User: The target is the small ribosomal subunit protein uS7c from Nephroselmis olivacea: MSRRNTAVKRSISSDPVYNSQLIHMMISHILKEGKKALAYRLMYDAMKRIEKTTQQDPILVVERAVRNATPTIEVKARRMGGSIYQVPLEVKPERGTALALRWILLAARNRTGRDMVAKLSNELMDASNRIGNAVRKRDEMHRMAEANKAFAHIRV

The starting design is a 67-residue minibinder: SEERERKVKELRREFFKDFDKHMDKMEKLFEEAEKNNPSLEKKVWELFQEGYGKLVEKFQRKKAKVQ

Co-folded model of the target and the binder:
């Protein structure tokens, strides 16, 4: 067990160019899906496009996008008495962020066009304004959780 | 401050200029390895990380001098 909290905090990586843990996490998610070196270029080019298009600090746009796409509750299928129920579960912040990043990347890939830089930056800008498929996925999850709130106390 | 933020943005632009040159070279090497010698892909990734790390170190060093 580490005796230094500073050492543990140092193992939590931040992107050195934008000094942002969130950008590091996005690059990491992109890295999982393919050509690793291109993930850095993709993310940095999307950041540059957001800044050029919005004239805002692109970190703030991305932070809003992720916040708007982050669920606080989700549903999981559980088998009970021969039936399957959608059970609401509270989402911890780290998992919520991971879900938002996954939904943003999926939504970006599903946009029309061949230019992934444009697709990712457009999805991020839309999510920052509370629109787009990533935000719709988050809203759908919340609606499902509300519709099944009677099952919130079911264990397993 | 506004002055510090402007200087950091300028340093970031210099970083991206060098980073784009590095990526242009690395993309050609990745394409060559994927086509002709997939066993070299790990080595090409290591070359990317080494070059990226040097650019980051240079950027961070200059950033630390900004008031």
């Amino acid at each position: 067990m580490s005796r230094r909290n500073t050492a543990v905090k140092r193992s939590i990586s931040s992107d050195p160019v934008y000094n942002s843990q969130l950008i590091h996490m996005m690059i990491s998610h992109i890295l999982k899906e393919g050509k690793k070196a291109l993930a850095y270029r993709l993310m940095y080019d999307a950041m540059k496009r957001i800044e050029k298009t919005t004239q805002q600090d692109p970190i703030l746009v991305v932070e809003r996008a992720v916040r708007n796409a982050t669920p606080t509750i989700e549903v999981k299928a559980r088998r009970m008495g021969g039936s399957i129920y959608q059970v609401p579960l509270e989402v911890k912040p780290e998992r919520g962020t991971a879900l938002a990043l996954r939904w943003i990347l999926l939504a970006a890939r599903n946009r029309t066009g061949r230019d992934m830089v444009a697709k990712l930056s457009n999805e991020l800008m839309d999510a920052s304004n509370r629109i787009g498929n990533a935000v719709r996925k988050r809203d759908e999850m919340h609606r499902m959780a509300e519709a099944n709130k009677a099952f919130a106390h079911i264990r397993v | 401050s506004e002055e510090r933020e402007r200087k950091v943005k300028e340093l970031r632009r210099e970083f991206f200029k060098d980073f784009d040159k590095h990526m242009d070279k690395m993309e050609k090497l990745f394409e060559e390895a994927e086509k002709n010698n997939p066993s070299l892909e790990k080595k090409v990734w290591e070359l990317f990380q080494e070059g990226y790390g040097k650019l980051v170190e240079k950027f961070q060093r200059k950033k630390a001098k900004v008031q």

How does it sit on the target?

Advisor: Two binder helices lie against a target loop around Val17 and a helical stretch from Lys36 to Glu51. The binder's Phe16, Phe19, Phe48 and Tyr52 cover a patch that includes target Tyr40 and Tyr44, while its Asp20, Asp24 and Glu27 form salt bridges with target Arg41. All structures and binding changes here are computed predictions, not observations.

User: What happens with R12E and F19I in the binder?

Advisor: Arg12 hydrogen-bonds to the backbone of target Val17 and rests against Val17 and Tyr18; Phe19 lies on target Tyr40, Arg41 and Tyr44. Predicted affinity falls sharply, and no reliable pose emerges. Reversing a charge and removing a ring could each be responsible.

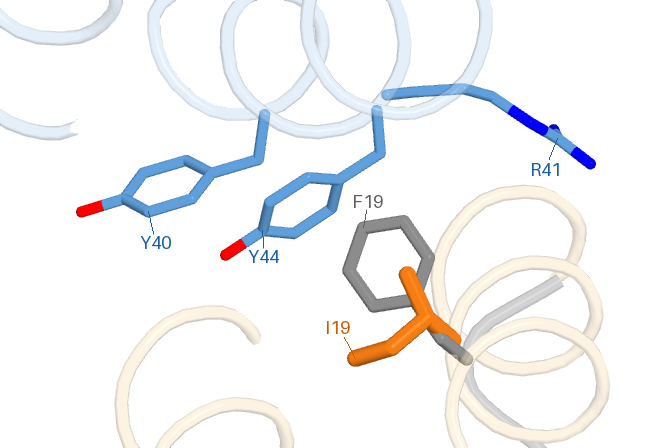
F19I is laid onto the earlier pose, with the old side chain gray, the new one orange, and target Tyr40, Arg41 and Tyr44 blue. In every panel, a dashed line is a polar contact in that particular model; a bond that most other predictions lack is treated as absent in the text.

User: What about R12Y with Y52W?

Advisor: Arg12 holds the target's Val17 loop, while Tyr52 touches target Tyr40 and hydrogen-bonds to Tyr44. This candidate is far less likely to bind, by the model, and its placement is uncertain. Both original hydrogen bonds may be lost.

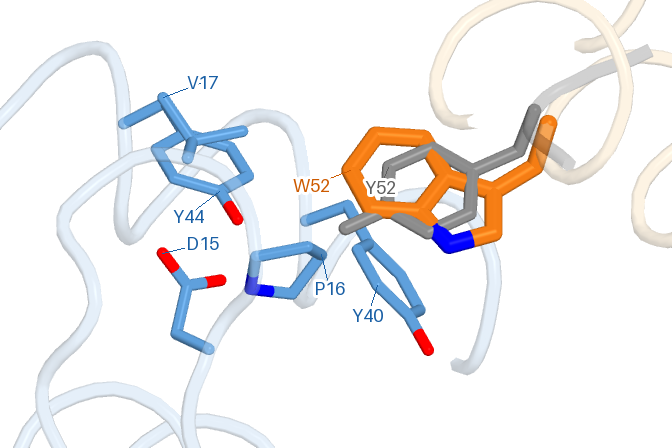
Y52W is shown with target Asp15, Pro16, Val17, Tyr40 and Tyr44.

User: And Y52F with F59R?

Advisor: Tyr52 spans target Tyr40 and Tyr44, and Phe59 covers target Val17. Predicted affinity is much lower, with no dependable pose. Deleting the hydroxyl or putting a charge beside a valine might explain it.

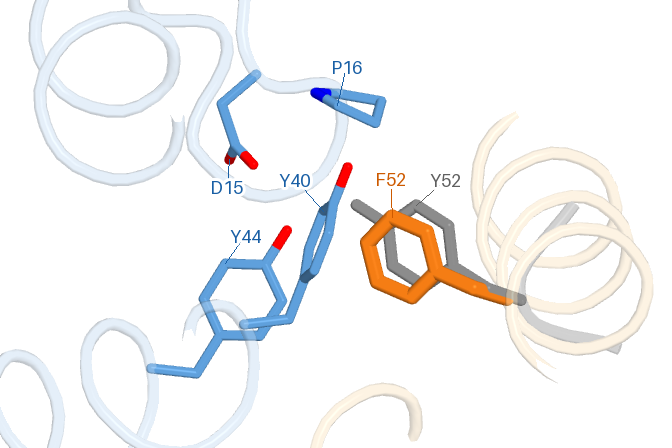
Y52F is overlaid on the earlier pose beside target Asp15, Pro16, Tyr40 and Tyr44.

User: How do D20E and F48L fare?

Advisor: Asp20 pairs with target Arg41 and Lys48, near the like-charged Asp45; Phe48 sits on target Ala37 and Tyr40. Predicted affinity decreases steeply, and the binder cannot be placed reliably. Both edits preserve charge, so length or shape probably matters at one or both sites.

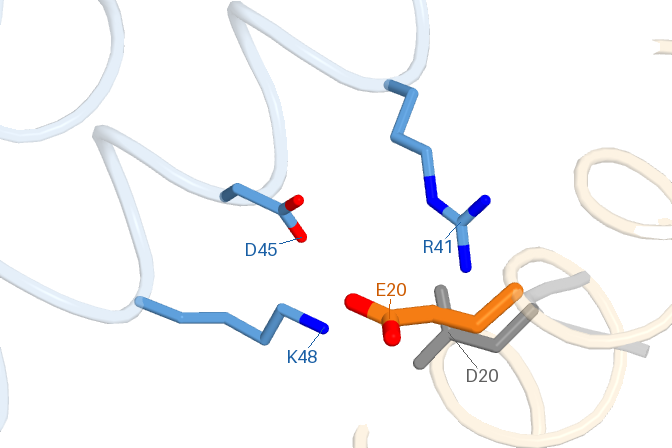
D20E is overlaid on the earlier pose near target Arg41, Asp45 and Lys48.

User: What does K42P do?

Advisor: Lys42, in the binder's second helix, has no lasting target contact. Predicted affinity rises, making this candidate the running best. Pro42 has no lasting contact either, so the contacts do not explain the gain.

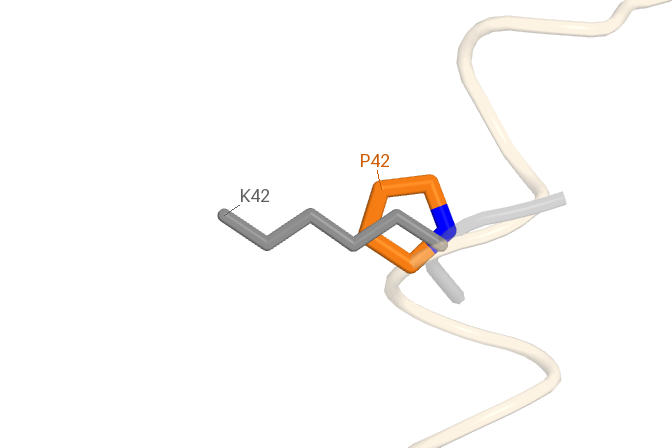
K42P is shown with no target residue near enough to draw.

User: What if F16L and Q49E are added?

Advisor: Phe16 reaches target Val17, Tyr18, Tyr44 and Lys48, while Gln49 grazes target Tyr40. The modelled interface deteriorates, so neither edit stays. Leu16 keeps only Tyr44 and Lys48, and Glu49 has no stable partner. Leucine may be too small to bridge the target's loop and helix, though its effect is not isolated.

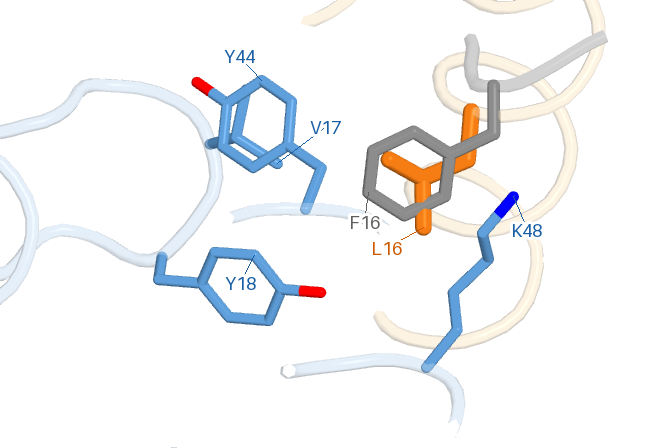
F16L appears among target Val17, Tyr18, Tyr44 and Lys48.

User: How about R4Y and F30Y?

Advisor: In the binder's first helix, Arg4 makes no persistent contact and Phe30 touches target Ala37. Predicted affinity increases, and both edits join K42P in the running best. Tyr4 remains unengaged, while Tyr30 meets target Lys35 as well as Ala37. That broader packing may help, but the credit belongs to the pair.

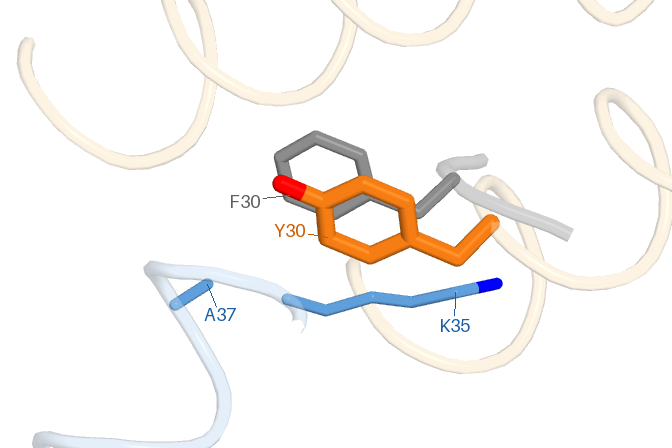
F30Y is shown beside target Lys35 and Ala37.

User: And E41I?

Advisor: The binder's Glu41 just brushes target Lys35. Predicted affinity is lower, so glutamate stays. Ile41 finds no regular partner, suggesting that even a loosely placed acid is useful near that lysine.

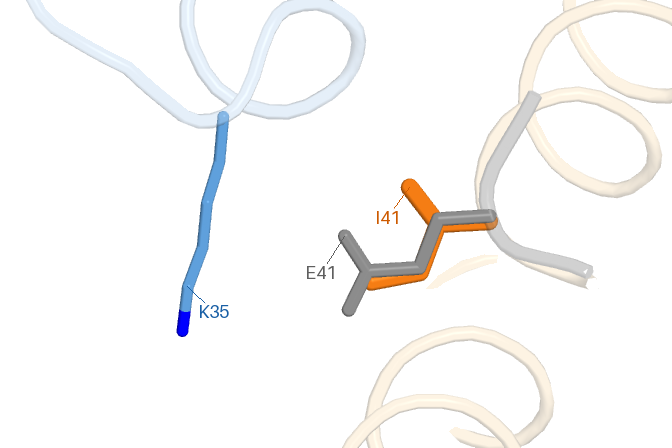
E41I is shown near target Lys35.

User: What comes of F59V with Q60D?

Advisor: Phe59 rests on target Val17, and Gln60 hydrogen-bonds to the backbone of target Pro16. The modelled interface deteriorates greatly. Val59 only skims Pro16, Asp60 disengages, and binder Lys9 loses its salt bridge to target Glu51. New hydrogen bonds from binder Lys63 to target Pro16 and Asn19, and packing of binder Trp45 on target Tyr40, do not compensate. Valine probably lacks the reach, and aspartate cannot donate glutamine's hydrogen bond.

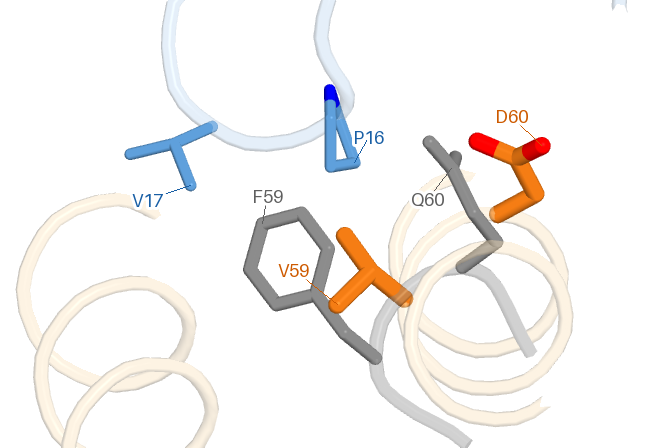
F59V and Q60D appear beside target Pro16 and Val17.

User: What about D24E and W45N?

Advisor: Asp24 forms a salt bridge with target Arg41, and Trp45 lies against target Lys36 and Ala37. Predicted affinity falls, leaving the running best unchanged.

Asn45 touches target Lys36 and hydrogen-bonds to the backbone at Gly34 and Lys36. Binder Tyr30 gains backbone hydrogen bonds to target Lys36 and Ala37, and binder Phe48 also reaches that lysine. However, Glu24 loses the salt bridge, while binder Asp20 parts from target Lys48 and Asp45, and binder Glu27 from target Leu38. The disturbed acidic cluster may outweigh the new bonds.

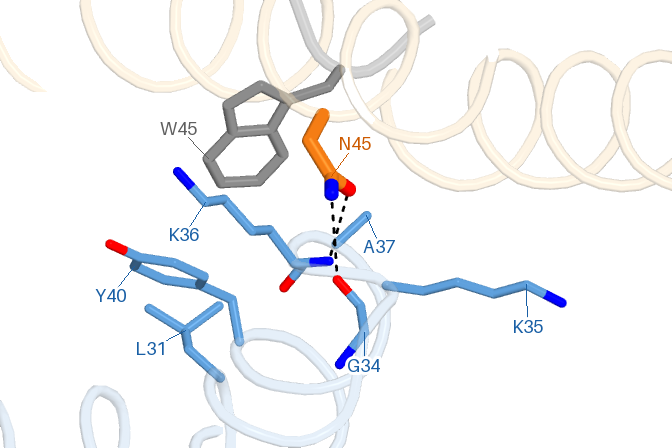
W45N is shown with target Gly34, Lys35, Lys36 and Ala37.

User: And W45N with Q49F?

Advisor: Trp45 again starts against target Lys36 and Ala37, while Gln49 has no consistent contact. The modelled interface improves, and both edits enter the running best. Asn45 and Tyr30 make the same backbone hydrogen bonds as in the previous candidate, Phe49 covers target Lys36 and Tyr40, and binder Glu41 meets target Gly34. Keeping Asp24, adding Phe49, or both could account for the different outcome; the value of Asn45 alone is unknown.

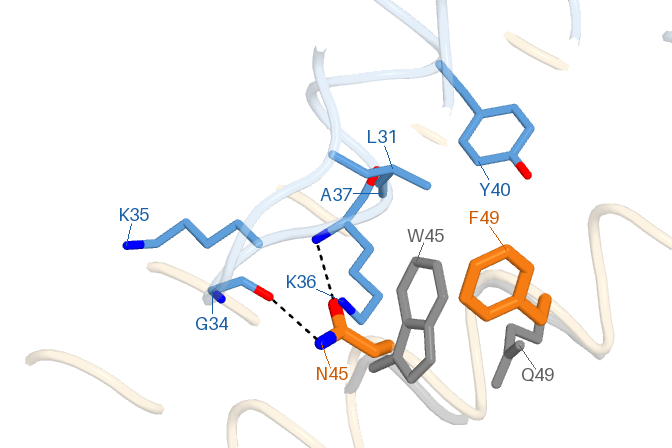
W45N and Q49F appear with target Gly34, Lys36, Ala37 and Tyr40.

User: What does F48E do?

Advisor: Phe48 sits against target Ala37 and Tyr40. By the model, this candidate is much less likely to bind, and it has no trustworthy pose. Burying a charge on that nonpolar patch is probably costly.

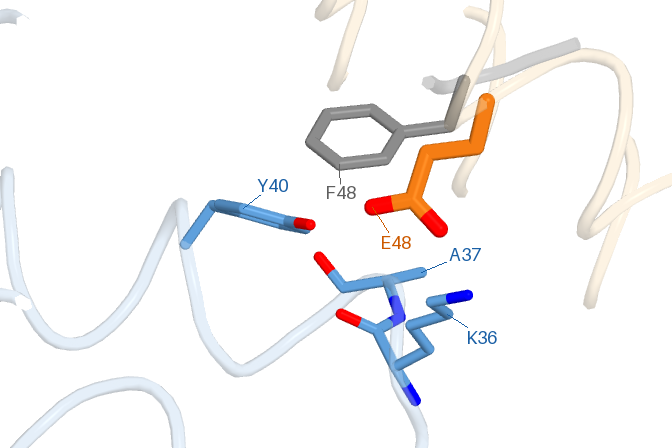
F48E is shown near target Lys36, Ala37 and Tyr40.

User: How does Y52R fare?

Advisor: In the running best, Tyr52 leans on target Tyr40 and Tyr44 and hydrogen-bonds to the latter. Predicted affinity decreases. Arg52 keeps that bond and the Tyr40 contact, and adds a salt bridge to target Asp15. Packing against Tyr44 disappears, though, as does binder Phe19's contact with target Arg41. The ring's fit seems worth more than the added charge pair.

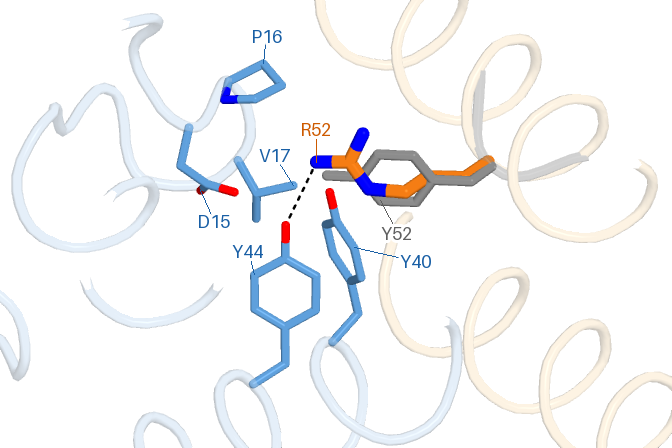
Y52R appears among target Asp15, Pro16, Val17, Tyr40 and Tyr44.

User: What about E27Y with N45V?

Advisor: Glu27 touches target Leu38 and pairs with Arg41; Asn45 bonds to the target backbone at Gly34 and Lys36. Predicted affinity is far lower. Tyr27 lies on Leu38 and Arg41 without a salt bridge, and Val45 loses contact. Binder Tyr30's backbone bonds and Glu41's contact with target Gly34 also vanish. Losing polar anchors at both sites is a plausible cause.

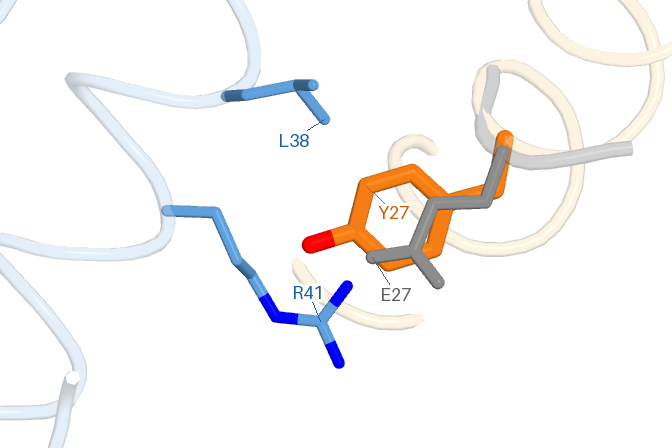
E27Y is shown beside target Leu38 and Arg41.

User: And F48H?

Advisor: This replaces the phenyl ring on target Ala37 and Tyr40. Predicted affinity falls, though less than with glutamate. His48 touches the same residues, so the contacts give no explanation; a smaller, more polar ring may suit the patch less well.

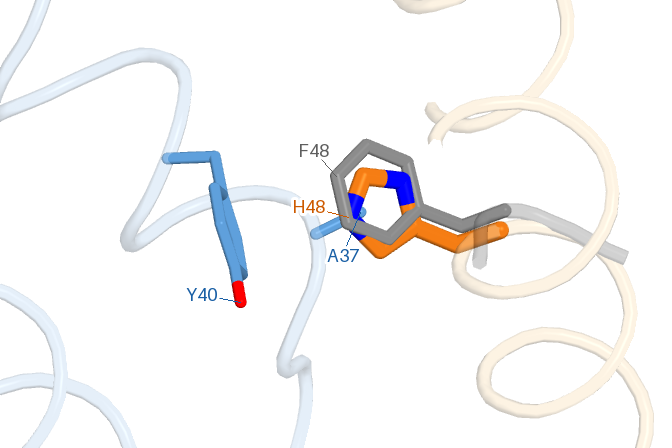
F48H is shown against target Ala37 and Tyr40.

User: What happens with D20W and V56L?

Advisor: Asp20 bridges target Arg41 and Lys48, and Val56 touches target Pro16. The modelled interface deteriorates severely. Trp20 lies on target Arg41, Tyr44 and Asp45, Leu56 still meets Pro16, and binder Phe16 loses target Lys48. Added bulk probably cannot replace the salt bridges, although V56L may contribute.

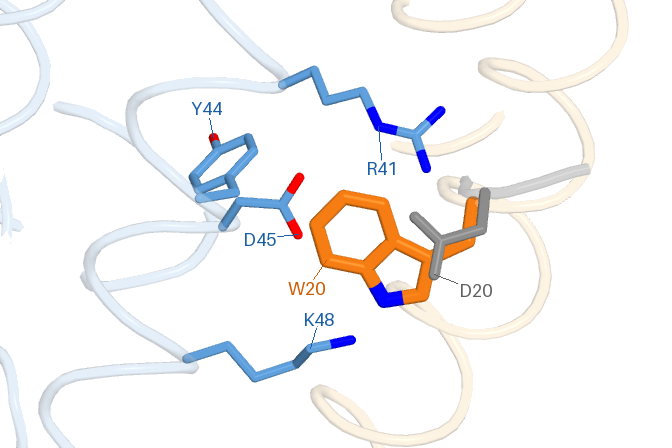
D20W appears with target Arg41, Tyr44, Asp45 and Lys48.

User: Which design is best overall?

Advisor: Predicted affinity is far higher than at the start for the best design, which carries R4Y, F30Y, K42P, W45N and Q49F: SEEYERKVKELRREFFKDFDKHMDKMEKLYEEAEKNNPSLEPKVNELFFEGYGKLVEKFQRKKAKVQ

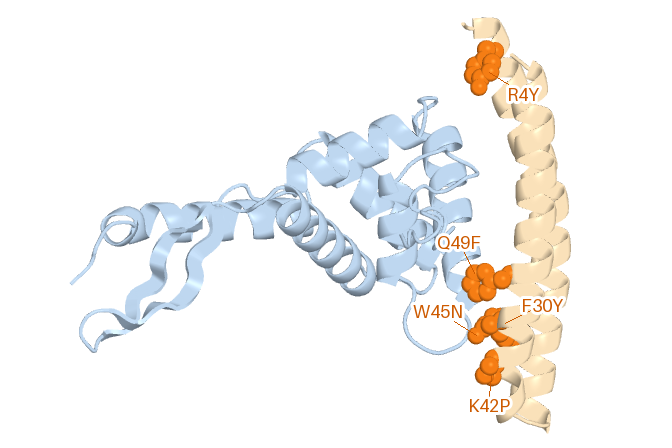
The final complex shows the target in pale blue and the binder in pale orange, with side chains changed from the start as orange spheres.

User: What does this target want from a binder?

Advisor: The predictions favor an aromatic core, with binder Phe16, Phe19, Phe48 and Tyr52 covering the surface around target Tyr40 and Tyr44. They also favor binder acids at 20, 24 and 27 around target Arg41, and at 41 near target Lys35.

At one edge, binder Arg12 and Gln60 donate hydrogen bonds to the backbone of the target's Pro16 and Val17, with binder Phe59 packed alongside. At the other, binder Tyr30 and Asn45 bond to the target backbone from Gly34 to Ala37, beside binder Phe49. Proline at binder position 42 is favored without steady contact.

Single edits argue against glutamate or histidine at binder position 48, arginine at 52 and isoleucine at 41. Paired edits suggest, with less certainty about each position, that a design should avoid shrinking the core rings, lengthening or replacing the acids around target Arg41, or giving up hydrogen bonds to the target backbone.